How does an antibody grip a surface where charged side chains, exposed backbone and nonpolar patches lie side by side? That is the problem at this site on human acetyl-coenzyme A thioesterase (ACOT12), where a helix meets strands and loops. All structures and changes in binding described here are computed, not measured.

Target sequence: CIHWDISKQASLSDSNVEALKKLAAKRGWEVTSTVEKIKIYTLEEHDVLSVWVEKHVGSPAHLAYRLLSDFTKRPLWDPHFVSCEVIDWVSEDDQLYHITCPILNDDKPKDLVVLVSRRKPLKDGNTYTVAVKSVILPSVPPSPQYIRSEIICAGFLIHAIDSNSCIVSYFNHMSASILPYFAGNLGGWSKSIEETAASCIQFLENPPDD

Starting antibody Fv: VH: EVQLVESGAEVKKPGSSVKVSCKASGYTFSRYDISWVRQAPGQGLEWMGIILKLFNAANYAQKFQGRVTITADESTSTAYMELSSLRSEDTAVYYCARDTNHFSGYDAFDIWGQGTTVTVSS VL: QSALTQPASVSGSLGQSVTISCTGTSSDVGGKKRVHWYQQHPGKAPNLMIYDVSKRPGVSNRFSGSKSGNTASLTISGLQAEDEADYYCQSYTQKITYVFGGGTKLTVL

A model of the two together, with the target as the first chain:
């Protein structure tokens, strides 16, 4: 886990984005579920299971990017997030968040301190990026109420199809300590992912009023 | 119809360079990577490298590192492969091939160009 | 990265079955790695026939793929004259690099 250092903000942000892109560029992804508008892939590496959830969304890519990069809205569609609060508005494209998760299986609830780094497409590109990685922030140390957890690499890649539609791909490089639905029941786990993806699509196609 | 159409055959002298084009049609070019594969007469297939659209960068087989440059032009839906310091051993058919791995979960070459013959002779 | 090992040639009579092997290591063929198969007729581009162990749609059921340990296999049953071609296996050995087998010439007797 990377220690947050404001003097290295730009390089840490670029590293966050590059880690997500490297995860997405890996080969060997296996299709494990296909339902209308939603495709789920997994990638097994020695001690890690990575997940890629591809969603076809009837919403402009720039709108999906704006909505998904604002993590204060994440609990509106993702039941795995109880609260997402901004710790610091580091820059236009980078924010630190404190995230809390619901209690599962009688354990203490988990929390996270993350850097969210977002990027619009480069000239000639069509991909928006929202990258998420845990950081160590001394001003927000672990507390007894929560189990401080870690996101190694997660986020969204959003690809414009046309002016009114896009493909939203969610990636997560999981470790066993981060997500309780990673408990080895792939069938029940897959259905939970499908339901969360469907909720994401509904949110993006029917966003709340400002 | 999904197609990759390559530029015409080339005859080159040792020490020169060749640049082969690969025009894509029938699909969204930006969503797929393009690999280059060559085949010397009577020999097998040899992967040369790939243009990784997500990074706007290329990755090359070690054998070709330093001599090959692979690029893409999104505005014309065209990929390019340039091989420099040509030798007689570079005489081969050069194919472009579509790689769909990072967006569709496939890691194979499902669509191929017709091949471009490059002959290097003194 | 080392090429995957295929026999240089195999032969079979019309109507018979043949199997073409592709041997690698745990880092390119073994485990969960996918191995793909291509058919190439003279003067033509390769054609993807088998994705992992499954034939592509539109490919005859006579073609099948399998994998055990560090060896992938392509089996062609009911050999026909048009099956005479070169066959290549292909895998990935690092996350963004690819390797082909040396190729196998199939002769139909």
């Amino acid at each position: 886990c990377i220690h947050w250092d404001i003097s290295k903000q730009a390089s840490l942000s670029d590293s966050n984005v590059e880690a997500l892109k490297k995860l997405a560029a890996k080969r060997g992804w296996e299709v494990t579920s296909t339902v209308e508008k939603i495709k789920i892939y997994t990638l097994e590496e020695h001690d890690v299971l990575s997940v890629w959830v591809e969603k076809h969304v009837g919403s402009p890519a720039h709108l999906a990017y704006r909505l998904l990069s604002d993590f204060t809205k994440r609990p509106l569609w993702d039941p795995h997030f109880v609260s997402c609060e901004v710790i610091d508005w580091v820059s236009e494209d980078d924010q630190l968040y404190h995230i809390t998760c619901p209690i599962l299986n009688d354990d203490k609830p988990k929390d996270l301190v993350v850097l969210v780094s977002r990027r619009k497409p480069l000239k000639d590109g069509n991909t928006y990026t929202v990258a998420v990685k845990s950081v160590i922030l001394p001003s927000v140390p672990p507390s007894p109420q929560y189990i401080r957890s870690e996101i190694i690499c997660a986020g969204f890649l959003i690809h414009a199809i046309d002016s009114n539609s896009c493909i939203v791909s969610y990636f997560n490089h999981m470790s066993a300590s981060i997500l309780p639905y990673f408990a080895g029941n792939l069938g029940g786990w897959s259905k939970s992912i499908e339901e969360t993806a469907a909720s994401c699509i509904q949110f993006l196609e029917n966003p709340p009023d400002d | 119809e999904v197609q990759l159409v390559e530029s015409g055959a080339e005859v080159k002298k040792p020490g020169s360079s060749v640049k082969v084009s690969c025009k894509a049609s029938g699909y969204t070019f930006s969503r797929y990577d393009i690999s280059w594969v060559r085949q010397a007469p009577g020999q097998g297939l040899e992967w040369m490298g790939i243009i990784l659209k997500l990074f706007n960068a290329a990755n090359y087989a070690q054998k070709f590192q330093g001599r090959v440059t692979i690029t893409a032009d999104e505005s014309t839906s065209t990929a390019y492969m340039e091989l420099s310091s040509l030798r007689s051993e570079d005489t081969a058919v050069y194919y472009c091939a579509r790689d769909t791995n990072h967006f569709s979960g496939y890691d194979a070459f499902d669509i191929w160009g017709q091949g471009t013959t490059v002959t290097v002779s003194s | 990265q080392s090429a995957l090992t295929q026999p240089a040639s195999v032969s079979g009579s019309l109507g018979q079955s043949v199997t073409i092997s592709c041997t690698g290591t745990s880092s390119d063929v073994g485990g969960k790695k996918r191995v793909h198969w291509y058919q190439q007729h003279p003067g033509k581009a390769p054609n993807l026939m088998i994705y992992d162990v499954s034939k592509r749609p539109g490919v005859s059921n006579r073609f099948s793929g399998s994998k055990s340990g560090n060896t992938a296999s392509l089996t062609i049953s009911g050999l026909q004259a048009e099956d005479e071609a070169d066959y290549y296996c292909q895998s990935y050995t690092q996350k963004i690099t690819y390797v082909f087998g040396g190729g196998t010439k199939l002769t139909v007797l």

Numbering runs sequentially along each chain. Antibody residues are marked heavy or light, and all others belong to the target. At the start, heavy Asp33 and heavy Asp99 form salt bridges with Arg27, heavy Phe55 lies against the helix, and light Lys32 pairs with Glu44. Each trial mutates the baseline, the best design so far.

Problem: Does heavy H102S/light K95S reduce affinity for the target?

Solution: No, predicted affinity rises, and both mutations are kept. In CDR-H3, heavy His102 grazes Ala24, Ala25 and Trp52, while serine brushes only Trp52. Light position 95, in CDR-L3, makes no lasting contact either way. His159 trades heavy Phe103 for heavy Ser30 and heavy Arg31 as partners. The loops may settle better, but neither mutation can take sole credit.

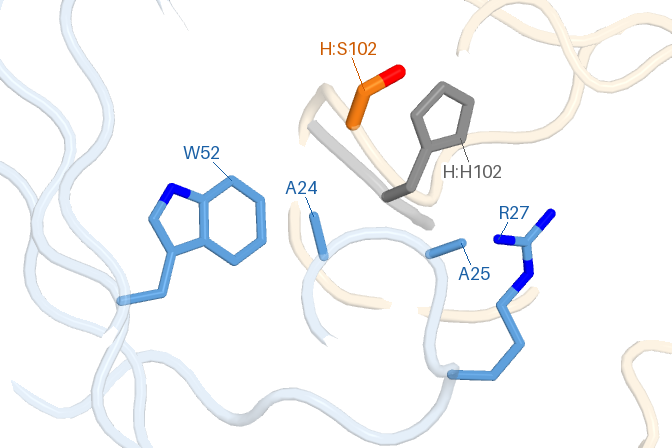
Heavy H102S, with the old side chain gray, the new one orange, and target Ala24, Ala25, Arg27 and Trp52 blue. Only one of the repeated predictions is pictured each time, with dashes for its possible hydrogen bonds; the text goes by what most predictions agree on, which may be fewer bonds.

Problem: How does heavy A57R/F103L alter the interaction?

Solution: The predicted interaction is greatly diminished, so the baseline stands. Beforehand, heavy Ala57 in CDR-H2 has no stable contact, and heavy Phe103 in CDR-H3 skims Lys39 and Tyr41. The mutant cannot be placed reliably on the target, so its contacts offer no explanation.

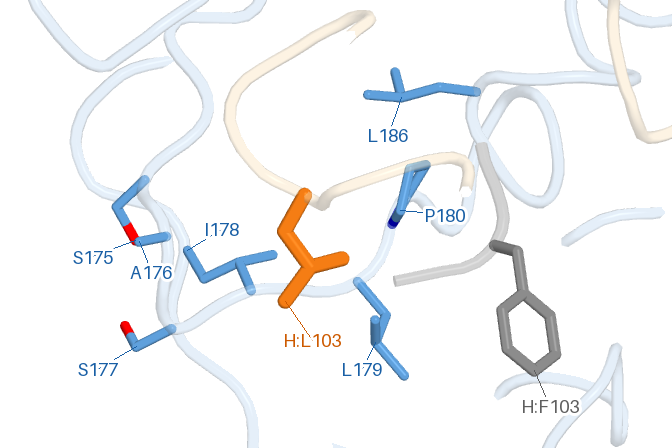
Heavy F103L, with the old binder overlaid on the new pose, near target Ser175 through Pro180 and Leu186.

Problem: With heavy S102H/light K32R, is binding tightened or loosened?

Solution: Loosened, by the prediction, and the pair is dropped. In CDR-L1, light Arg32 keeps lysine's salt bridge to Glu44 and adds one to Glu30. The restored heavy His102 merely grazes Glu54, and heavy Ser30 and heavy Arg31 lose His159. This reverses the first trial's exchange, suggesting that histidine suits heavy position 102 poorly, though it is never varied alone.

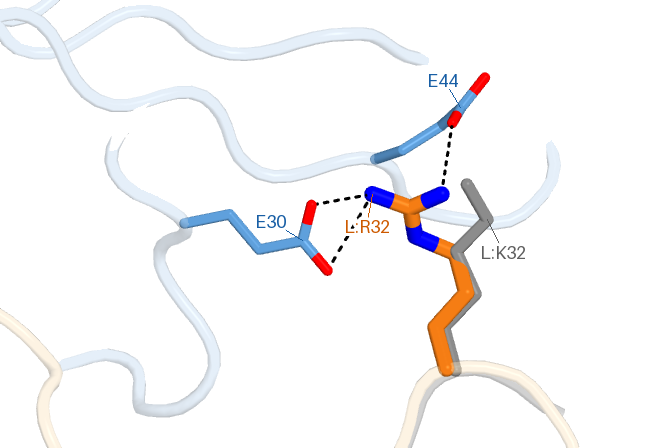
Light K32R beside target Glu30 and Glu44.

Problem: If heavy A57V/F103Q were made, would binding suffer?

Solution: No, binding is predicted to improve, and this becomes the baseline. Heavy Val57 reaches Lys21, whose long hydrocarbon stem can suit a small nonpolar neighbor. Heavy Gln103 replaces phenylalanine's glancing contacts with packing against Trp52 and a hydrogen bond from its backbone to Lys39. The antibody also shifts: the heavy Leu54 backbone bonds to Thr127 and His159, while heavy Ser30 releases Asn126 and His159. Either mutation could drive the gain.

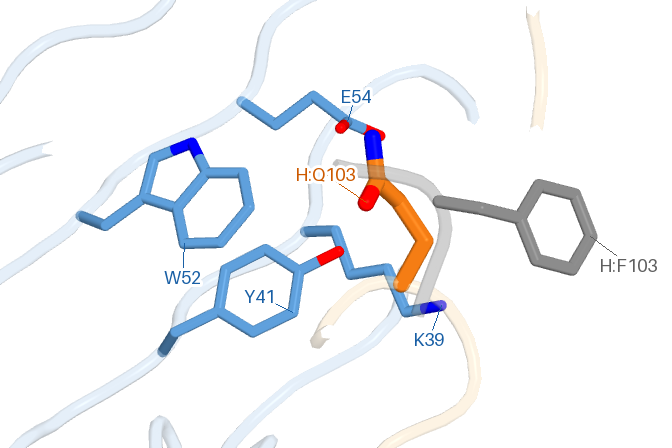
Heavy F103Q among target Lys39, Tyr41, Trp52 and Glu54.

Problem: How does heavy N56D compare with the baseline?

Solution: It is predicted to outperform the baseline and is carried forward. In CDR-H2, heavy Asn56 simply rests on Thr127. Aspartate keeps that contact, adds Gly125 and hydrogen-bonds to the backbone of Asn126 and Thr127. The side chains are similar in size, so the likely advantage is a carboxylate that accepts bonds from the loop's backbone NH groups.

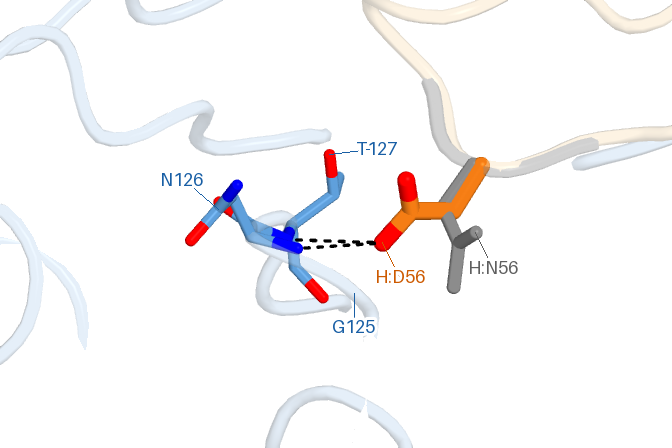
Heavy N56D beside target Gly125, Asn126 and Thr127.

Problem: Briefly, what does heavy D56M do to binding?

Solution: It severely impairs predicted binding, so aspartate stays. Methionine has no lasting hold on the Gly125 to Thr127 loop and cannot reproduce the carboxylate's hydrogen bonds. Perhaps as a result, the antibody moves, and heavy Leu54 loses its bond to His159 and its packing against Ile167.

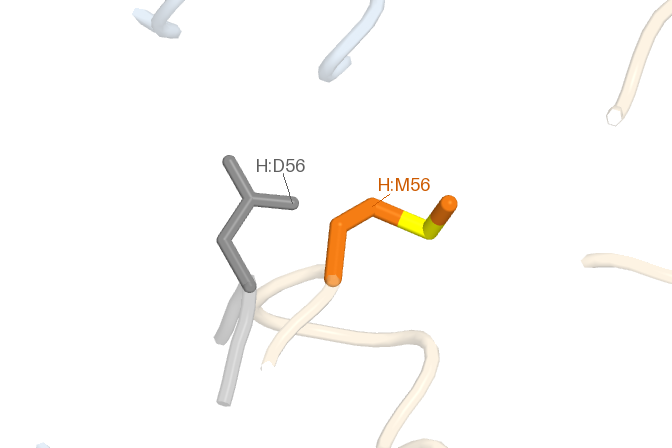
Heavy D56M, with the old binder overlaid on the new pose and no target residue near enough to draw.

Problem: Does heavy S102E/light Q94D reduce affinity?

Solution: No, predicted affinity stays about level, and the baseline is retained. Heavy position 102 swaps faint contact with Tyr41 and Trp52 for faint contact with Lys39. In CDR-L3, light Gln94 skims Lys26 and Glu45, whereas aspartate puts a like charge near Glu45. Both positions may be peripheral enough to tolerate an acid.

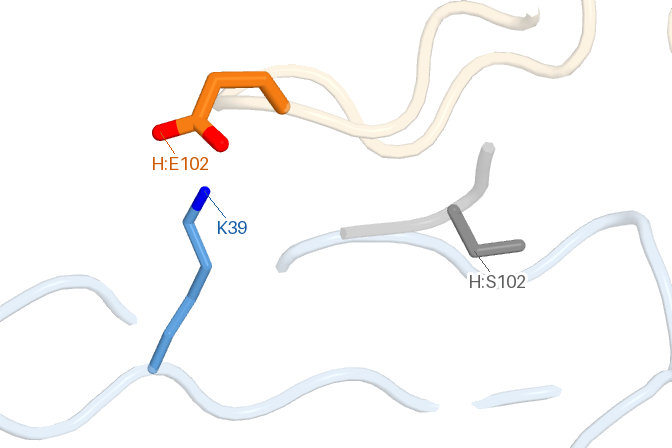
Heavy S102E near target Lys39, with the old binder overlaid on the new pose.

Problem: How does heavy L52E/V57R change the interaction?

Solution: The modelled interaction is much diminished, and neither mutation is kept. Heavy Arg57 retains valine's contact with Lys21, bonds to that residue's backbone and forms a salt bridge with Glu18. However, heavy Glu52 in CDR-H2 gives up leucine's packing against Ala25, and heavy Phe55 loses Trp52. Putting charges into these nonpolar contacts plausibly costs more than the new bridge repays.

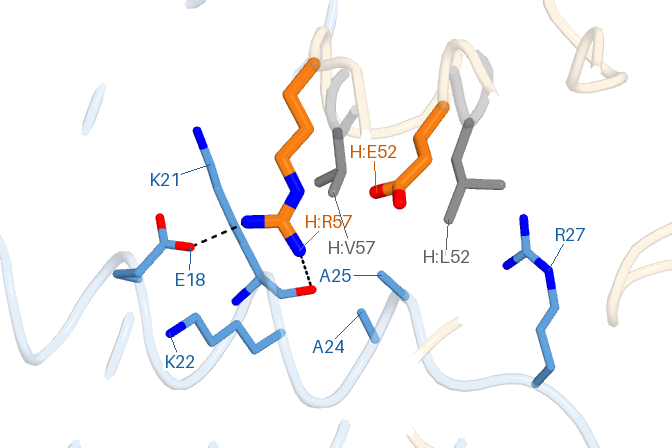
Heavy L52E/V57R with target Glu18, Lys21, Lys22, Ala25 and Arg27.

Problem: With heavy D56F, is binding tightened or loosened?

Solution: Loosened sharply in the model, so the baseline holds. Phenylalanine leans on Gly125 but forfeits aspartate's hydrogen bonds to the loop backbone, and neighboring heavy Val57 leaves Lys21. As with methionine, hydrophobic bulk appears a poor substitute for a short polar group.

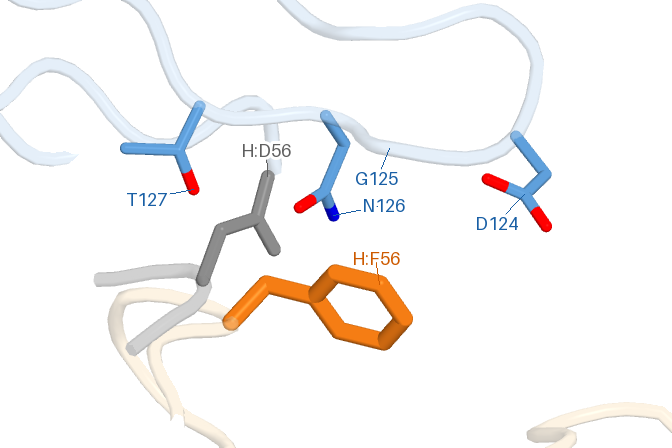
Heavy D56F beside target Asp124, Gly125, Asn126 and Thr127.

Problem: If heavy K53L were made, would binding suffer?

Solution: No, it is expected to hold steady, and lysine remains in the baseline. Either residue at this CDR-H2 position only brushes Thr127 and His159, which may explain the indifference. Heavy Glu74, in the framework, gains a hydrogen bond to Asn126 without evident benefit.

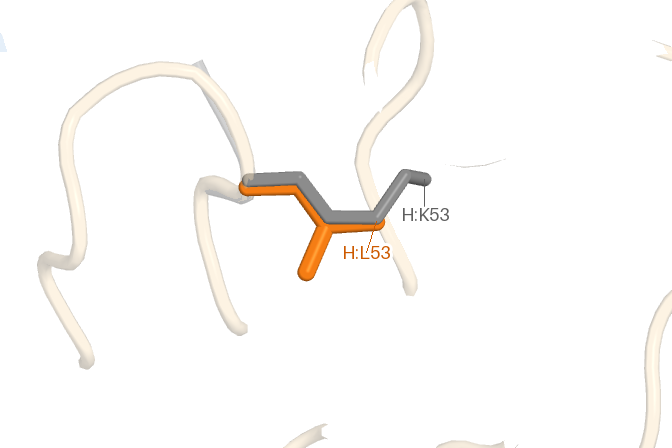
Heavy K53L, with no target residue close enough to draw.

Problem: How does heavy L52M/N101H fare against the baseline?

Solution: It is predicted to do better, and both mutations are adopted. Heavy Met52 covers Ala25 as leucine does. In CDR-H3, heavy Asn101 has no consistent partner, but histidine nestles against Arg27, Trp29 and Trp52 and hydrogen-bonds to Arg27 and the Ala24 backbone. A polar aromatic ring suits such mixed surroundings and may explain the gain, although methionine's share cannot be separated.

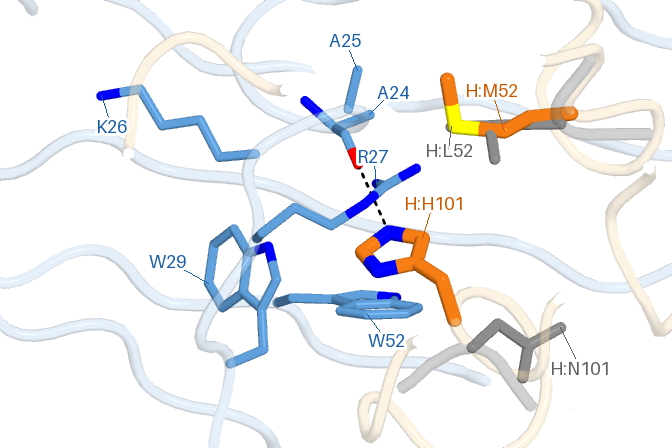
Heavy L52M/N101H with target Ala24, Ala25, Arg27, Trp29 and Trp52.

Problem: In short, what does light R34N/Y98Q do to binding?

Solution: It has little predicted effect, and the baseline is unchanged. Light Asn34 in CDR-L1 loses arginine's bond to the Trp29 backbone, and light Gln98 in CDR-L3 lacks tyrosine's bonding and packing with Arg27. New contacts may compensate, including light Lys33 against Glu30 and a bond from light Tyr92 to the Gly28 backbone.

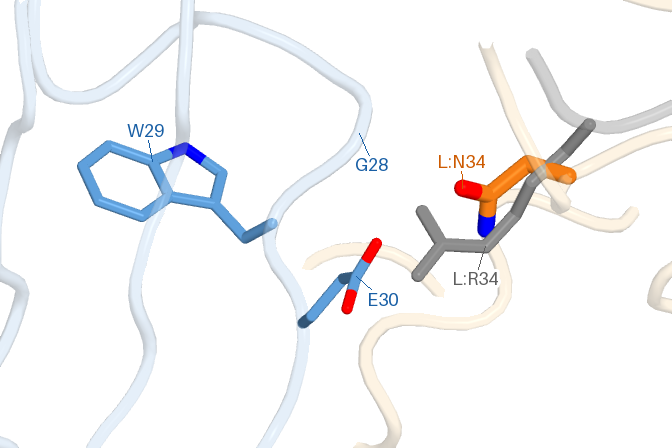
Light R34N beside target Gly28, Trp29 and Glu30.

Problem: Does heavy D107L/light Y92E reduce affinity?

Solution: Yes, computed affinity falls steeply, and the pair is discarded. Heavy Leu107 in CDR-H3 still lies against Arg27 but lacks aspartate's complementary charge. In CDR-L3, light Tyr92 covers Arg27 and Gly28, while glutamate finds no stable contact. Losing the ring, the charge or both could be responsible.

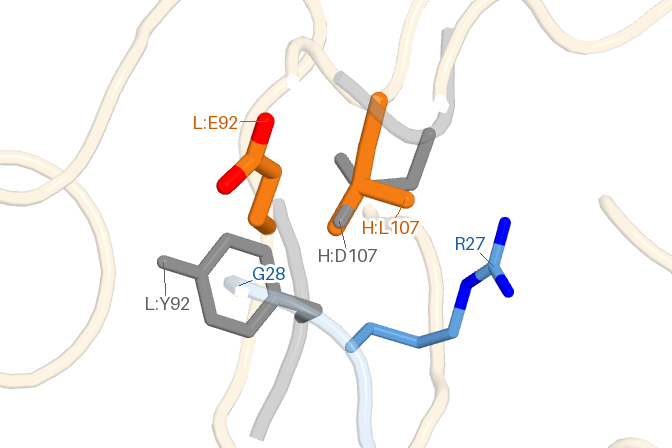
Heavy D107L/light Y92E beside target Arg27 and Gly28.

Problem: How does heavy D56H/light K32V alter the interaction?

Solution: The predicted interaction is diminished, and the baseline stays. Heavy His56 rests on Thr127, as aspartate does in this baseline, but carries no negative charge. Light Val32 loses lysine's salt bridge to Glu44 and makes no steady contact instead. The broken bridge is a plausible cause, though either mutation may contribute.

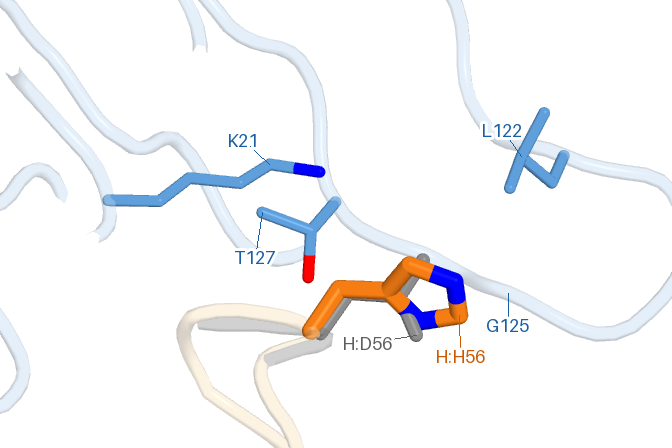
Heavy D56H with target Lys21, Leu122, Gly125 and Thr127.

The best design overall carries heavy L52M/N56D/A57V/N101H/H102S/F103Q and light K95S. It is predicted to bind far better than the start, with a confidently modelled interface.

Final sequence: VH: EVQLVESGAEVKKPGSSVKVSCKASGYTFSRYDISWVRQAPGQGLEWMGIIMKLFDVANYAQKFQGRVTITADESTSTAYMELSSLRSEDTAVYYCARDTHSQSGYDAFDIWGQGTTVTVSS VL: QSALTQPASVSGSLGQSVTISCTGTSSDVGGKKRVHWYQQHPGKAPNLMIYDVSKRPGVSNRFSGSKSGNTASLTISGLQAEDEADYYCQSYTQSITYVFGGGTKLTVL

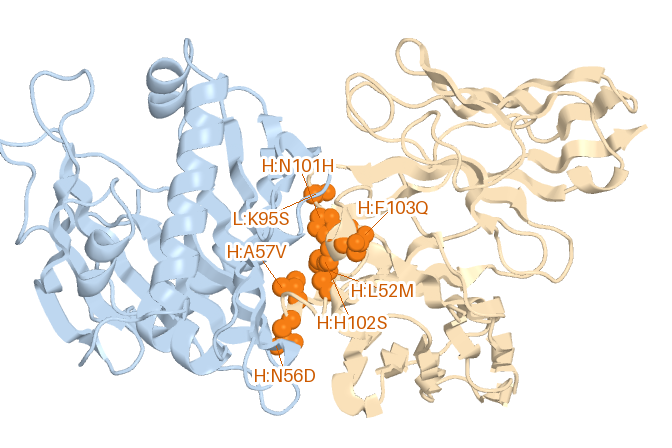
The final complex, with the target pale blue, the binder pale orange and side chains that differ from the start as orange spheres.

What, then, does this target want? The predictions favor a CDR-H2 that combines nonpolar packing with backbone hydrogen bonds. Heavy Met52 and heavy Val57 meet the helix at Ala25 and Lys21, heavy Phe55 sits among Ala24, Trp52, Leu157 and Phe171, and the heavy Leu54 backbone bonds to Thr127 and His159. The clearest preference, supported by single mutations, is aspartate at heavy position 56, beside the Thr127 loop.

Paired mutations give less certain guidance. They favor histidine at heavy 101 against Arg27 and the tryptophans, serine over histidine at heavy 102, and glutamine at heavy 103. They also support keeping the acid of heavy Asp107 and the ring of light Tyr92 at Arg27, and the positive charge of light Lys32 opposite Glu44.

The predictions discourage large hydrophobic residues at heavy 56 and, more tentatively, glutamate at heavy 52 and arginine at heavy 57. An added salt bridge does not ensure better predicted binding when existing packing and hydrogen bonds are lost along with it.